# A minibinder for a DUF6593 domain-containing protein from Psilocybe

Target sequence: MYTNPFGSSGPSYGSLPLADNPSFMKFTFDTRRSGILNCNIIGPNTLVYFNVSSSSTITTISRRNGDVYATIEWTRHPIMQIYGETGRQLTAEWIRLSPDRIQRMVTIRGRNFFWIPRGSRICLYGDDDETSGLSGEIAHISRADREVALHISLLAFNTGFLDTCVLATVLFMSGRNID

Starting binder: MPEDVERYERVIERLANVINSIASLRFFGLLNRAEDELEELRAAGRGPSAEAIAAEVDELIAEERDIEAGERFLRSQ

A model of the two together, with the target as the first chain:
């Protein structure tokens, strides 16, 4: 359990920074020092999973080992890339604002996911295809006590959506134009 | 810079109220940025001008009200 992100039982898993709902994992953006664009992202076992680092024109997100996995170029119409997942493209094309402006859609490996504000949270929903196991709320972003938190379901984490959710969190919480 | 602190506090209050009444992702980012900028101002005595973010908030609120009005008009037809 301690080393098993799938299980909710066992004493060893209880030392991880889990969300209030045991089917979710919590990642904390330590924004206290320099805001969201220059922060460490703390996950289970109080480990640094990612670092967000910025110049005036470029933000990079790197893994614990220092490898950059994503970039944001802060031009008038910002440009993003997730290495190994996307090419360079406009953020507006990657995380698409709906015509009524109440949600954003991302297509990941051919499936549509929707970021929707709900009260004090920004929630990520999968489509209604129950065969995928990714129906319903698979993640949410919140802010409390000068910290930004990303909660992601264990299933979404284990199917490789963490990198995408981290980039979306940085984009949404930057306060910059992403269109 | 007491006037800039007061401006940030007003911007943050406006954003908190708007988020409760208008479901828009754009306001969450502006609120987070305003809070970060205010903390930098309090801690270091310097930072971006509150005027810039206040103008962005005003523009976004006006844009959202225009969209809302258009939607009400269409529903009434």

All structures and binding outcomes here were computed by evaluating modelled interfaces, and none was measured.

## Helix 2 and its surroundings

The first mutant, E39->A with E71->R, was computed to be favorable. Binder E39 had rested against target R146, which the alanine only grazed. On helix 3, E71 had made no lasting contact, whereas R71 hydrogen-bonded to the backbone of target D100. Binder D36 also settled against target G35. Neither substitution could be credited alone, and both entered the reference, the best design so far.

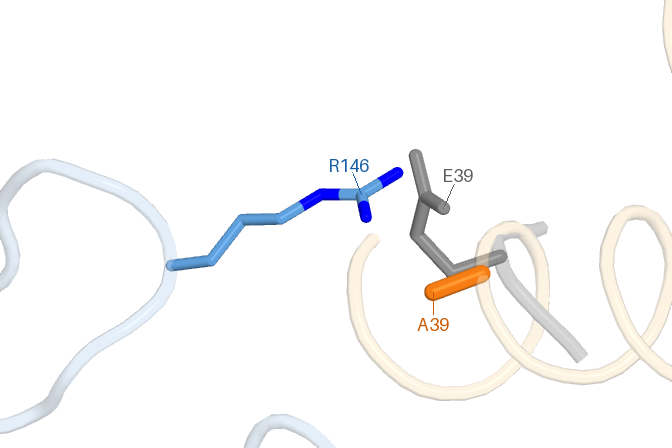
E39->A beside target R146, with the old side chain gray, the new one orange and target residues blue. These views use one predicted model apiece and draw its polar contacts as dashes; the discussion ignores those that don't recur across predictions.

Combining F28->N with L30->S was computed to be strongly unfavorable. Binder F28 had lain against target P117, S120, R121 and I122, while L30 only brushed target G175; the mutant could not be placed reliably. Losing an aromatic ring from a partly nonpolar patch was a plausible cause, but the change at 30 could have sufficed.

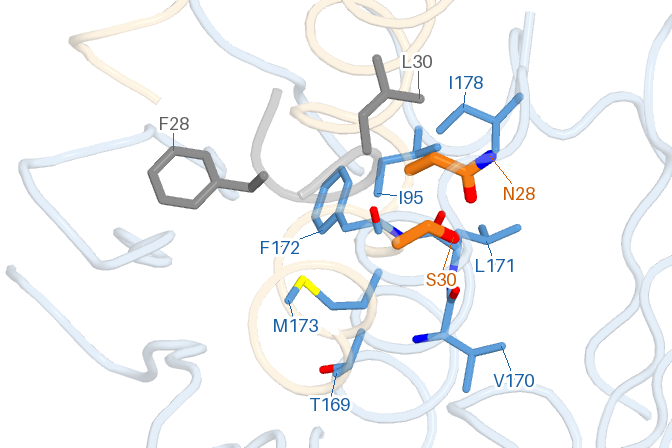
F28->N and L30->S laid onto the earlier design's pose, with target I95, T169 to M173 and I178.

L25->S alone was also computed to be strongly unfavorable. The binder's leucine, early in helix 2, had nestled among target R104, P117, I122 and F172, and with serine the binding mode became uncertain. Serine was probably too small to replace that packing and offered nothing in exchange.

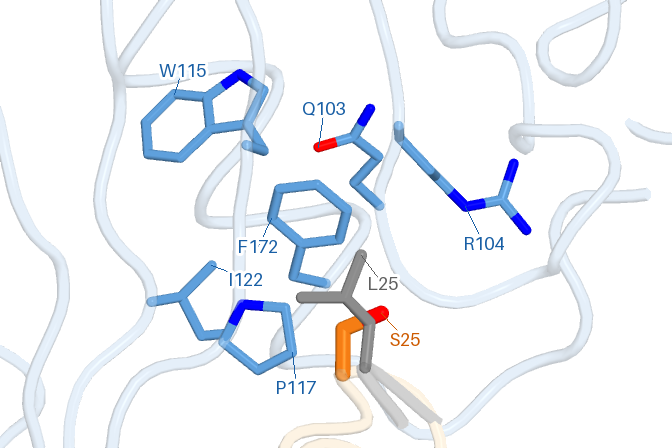
L25->S laid onto the earlier design's pose, with target Q103, R104, W115, P117, I122 and F172.

For L30->K with E35->A, the computed effect was heavily unfavorable. Binder E35 had leaned on target R143 and formed a salt bridge with it, which alanine cannot do, while lysine put a charge in place of the leucine near target G175. No dependable complex emerged, and either substitution could have been responsible.

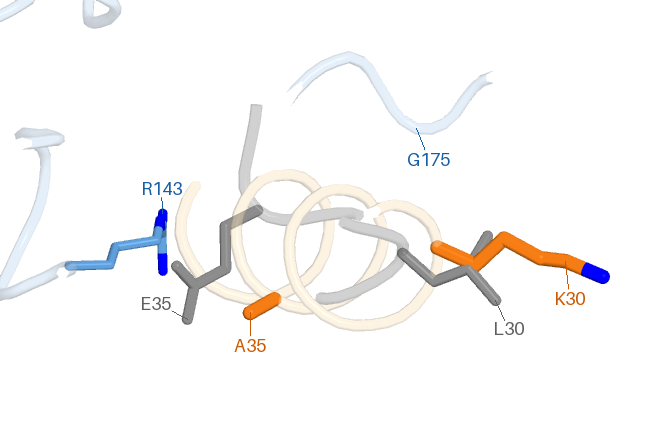
E35->A and L30->K, with target R143 and G175.

## The edge near target G35 and I36

D36->E was computed to be favorable and joined the reference. The binder's aspartate had touched target G35 and paired with target R143. Glutamate stayed against G35 but traded the salt bridge for a hydrogen bond to the backbone of target I36. The extra methylene presumably brought that loop within reach, at little cost because binder E35 could still serve R143.

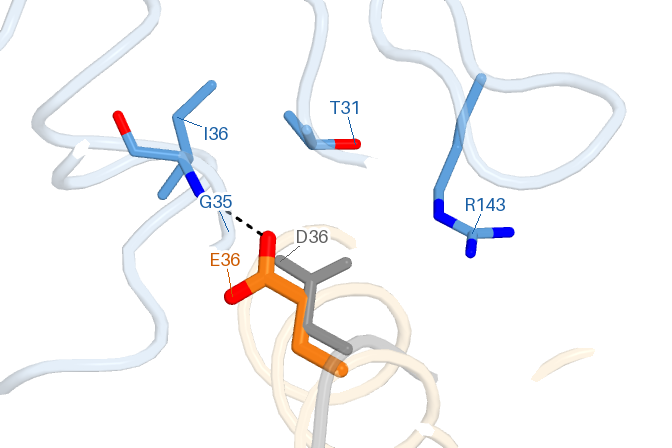
D36->E, with target T31, G35, I36 and R143.

The pair N20->Y and E36->F was computed to be markedly unfavorable, leaving no trustworthy model of the complex. Phenylalanine could not keep the binder's hydrogen bond to target I36 and may have crowded the loop. Binder N20, on helix 1, had no persistent target contact, but a bulky tyrosine there could also have contributed.

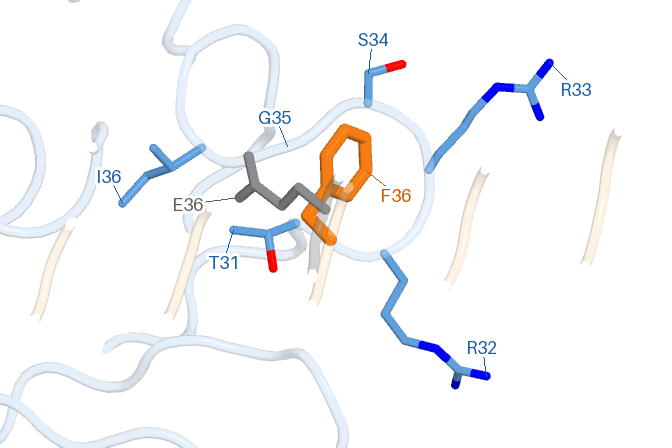
E36->F, with the target stretch from T31 to I36.

## The start of helix 2 and the loop before it

S24->N with L25->D was computed to be favorable. Binder D25 gave up the leucine's contacts with target Q103, P117 and I122, but stayed against R104 and F172 and formed a salt bridge with R104. Binder N24 lightly touched target P117, as the serine had, and now R101 too. Elsewhere, binder G29 gained a backbone-to-backbone hydrogen bond with target F172, binder R26 no longer sat near the like charge of target R101, and binder R71 lost its bond to target D100.

The contrast with serine suggested that position 25 could give up hydrophobic bulk if it paired with the arginine instead, although D25 was never tested without N24. Both were carried into the reference.

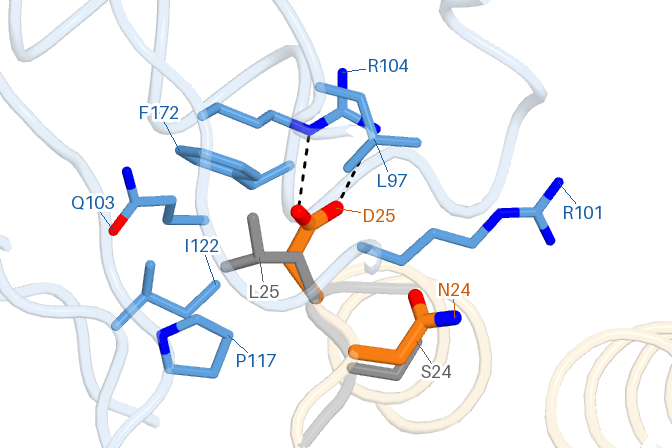
L25->D and S24->N, with target L97, R101, Q103, R104, P117, I122 and F172.

D4->E with A23->Q was computed to be neutral. Binder A23, in the loop, had skimmed target R101, I102 and P117; glutamine lay against I102 and P117 and hydrogen-bonded to their backbones. Position 4, on helix 1, stayed clear of the target. The added contacts may have been offset by the cost of ordering and desolvating a flexible amide, and the reference stood.

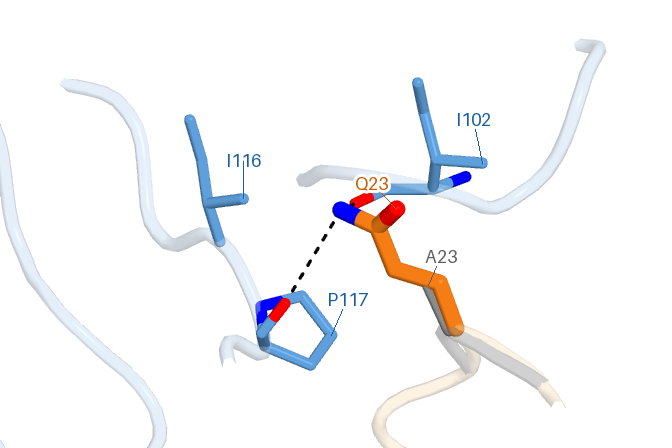
A23->Q, with target I102, I116 and P117.

## Target G175 and the patch around R101

On its own, L30->Q was computed to be strongly unfavorable, and the binder no longer had a well-defined placement. The leucine's glancing contact with target G175 did not explain so large an effect. It may instead have supported the binder's own fold, holding helix 2 in shape for binding.

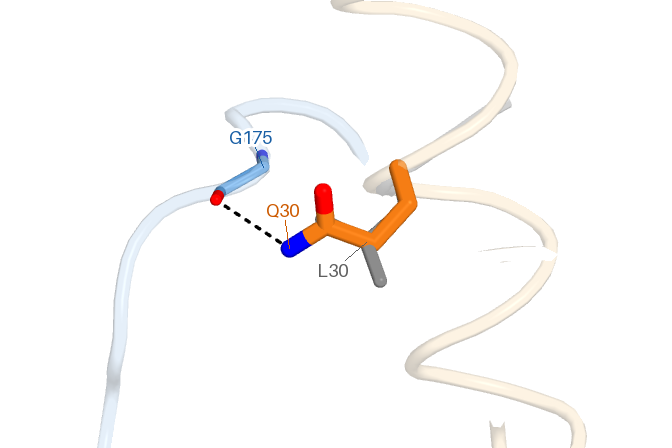
L30->Q beside target G175.

Pairing A23->Q with A43->E made no appreciable computed difference. Binder Q23 again reached the backbones of target I102 and P117, while position 43, late in helix 2, remained out of contact. Binder E64 gained a salt bridge with target R101 and binder R71 recovered its bond to target D100, yet a richer set of contacts again failed to displace the reference.

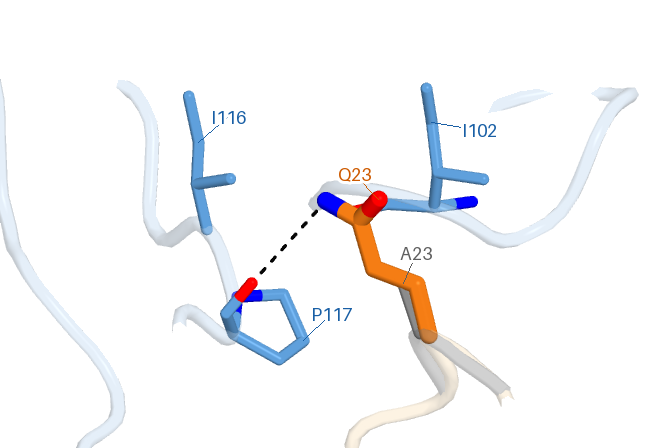
A23->Q as modelled in this mutant, with target I102, I116 and P117.

The computed outcome of L30->M with E64->D was sharply unfavorable. Binder M30 grazed target G175 just as leucine had, and shortening binder E64 removed only a faint contact with target R101. These small changes did not account for the result. Methionine may have fitted less well than branched leucine, but the two substitutions were not separated.

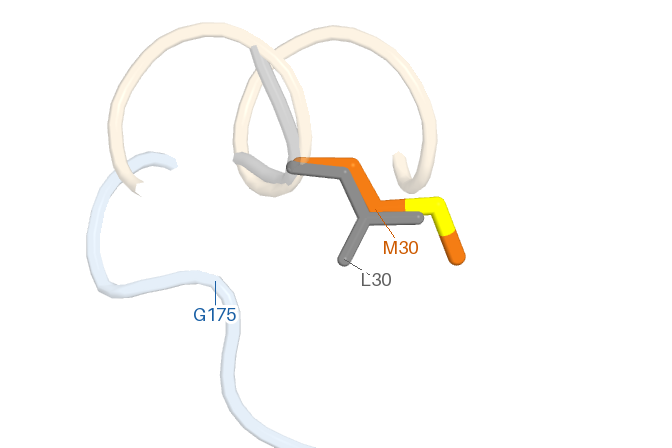
L30->M beside target G175.

A23->G with I67->A came out neutral in the computation and was not kept. Binder G23 retained the light contacts with target R101, I102 and P117. On helix 3, I67 had rested on R101, which alanine scarcely reached, while binder E64 formed a salt bridge with that arginine. The isoleucine's packing thus seemed dispensable, at least in this combination.

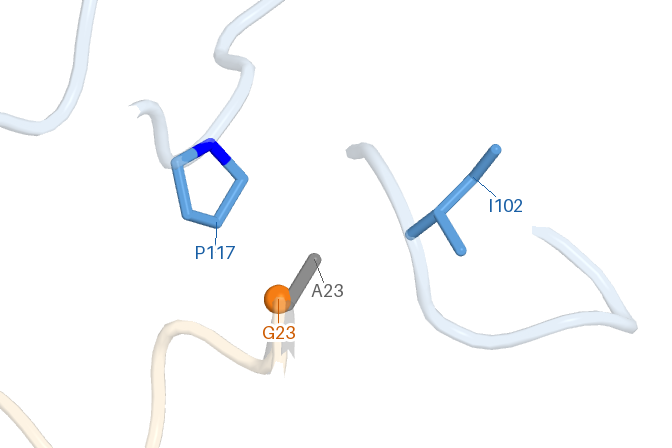
A23->G, with target I102 and P117.

The single substitution L30->N was computed to be severely unfavorable. The binder's slight contact with target G175 gave way to an unresolved binding mode. Asparagine is close to leucine in size, but polar and a poor helix former, so this result, like that for glutamine, pointed to a structural role for the leucine.

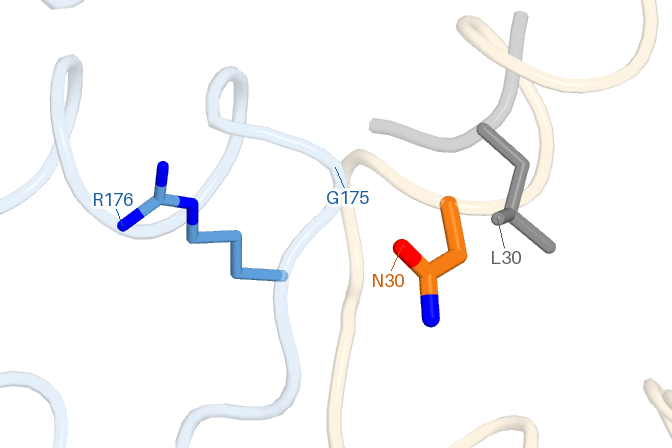
L30->N, with target G175 and R176.

## The periphery of the interface

I22->T with A23->G was computed to be neutral. Binder I22 had made no stable target contact and threonine only brushed target P117, while G23 preserved the alanine's marginal contacts. This part of the loop appeared tolerant, and the reference was retained.

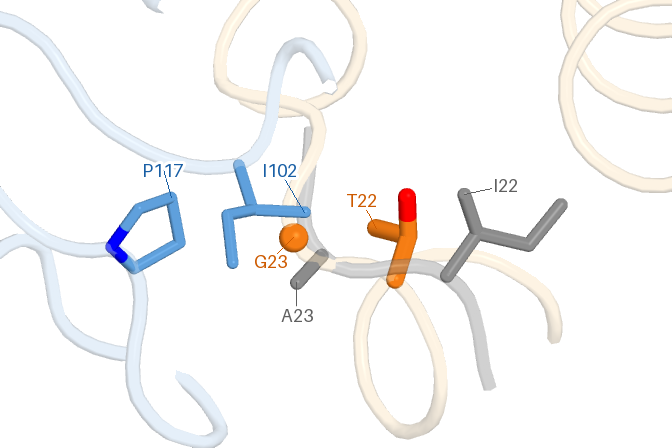
A23->G and I22->T, with target I102 and P117.

For I53->V, the computed effect was likewise negligible. Neither side chain engaged the target from this position on binder helix 3, and although binder R71 regained its bond to target D100, the reference stayed unchanged.

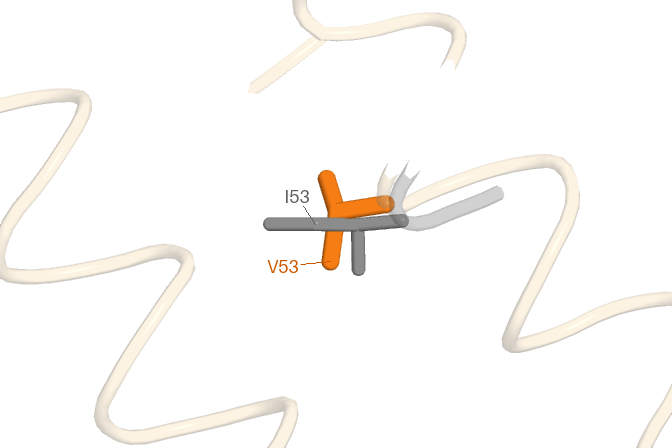
I53->V, with no target residue close enough to be drawn.

## The interface as a whole

The best design carried S24->N, L25->D, D36->E, E39->A and E71->R. It was computed to be far more favorable than the start, with a confidently modelled interface.

Final binder: MPEDVERYERVIERLANVINSIANDRFFGLLNRAEEELAELRAAGRGPSAEAIAAEVDELIAEERDIEAGRRFLRSQ

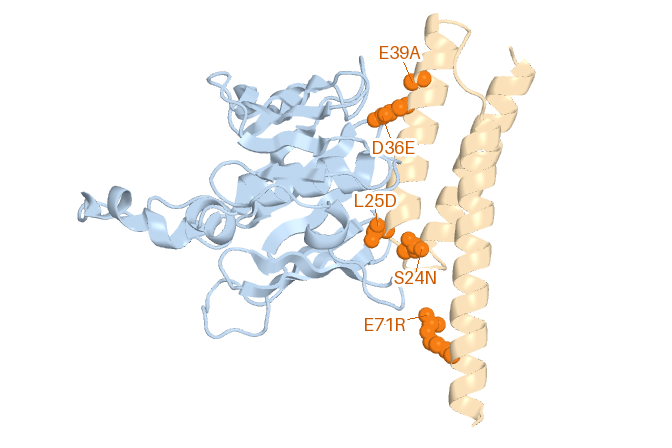
The final complex, with the target pale blue, the binder pale orange and side chains that differ from the start as orange spheres.

The predictions favored a binder whose helix 2 met the target's arginines with acids and its exposed backbone with hydrogen bonds. That meant aspartate at binder position 25, alongside N24, for target R104; glutamate at 35 for target R143; and glutamate rather than aspartate at 36 for the backbone of target I36. Between them, the aromatic F28 covered target P117 and S120 to I122. Binder G29, N32 and R33 bonded to the backbones of target F172, M173 and G175, respectively, with N32 also engaging R143. On helix 3, binder E63 paired with target R101. The roles of F28, G29, N32, R33, E35 and E63 rested on modelled contacts, since none was changed alone.

The predictions argued most clearly against serine at 25 and polar residues at 30, where every mutant lacking leucine fared much worse despite its slight contact with the target. Removing F28 or E35, or placing an aromatic at 36, also looked risky, though each was tried only in a pair. Extra contacts from the loop at 22 and 23 brought no predicted gain.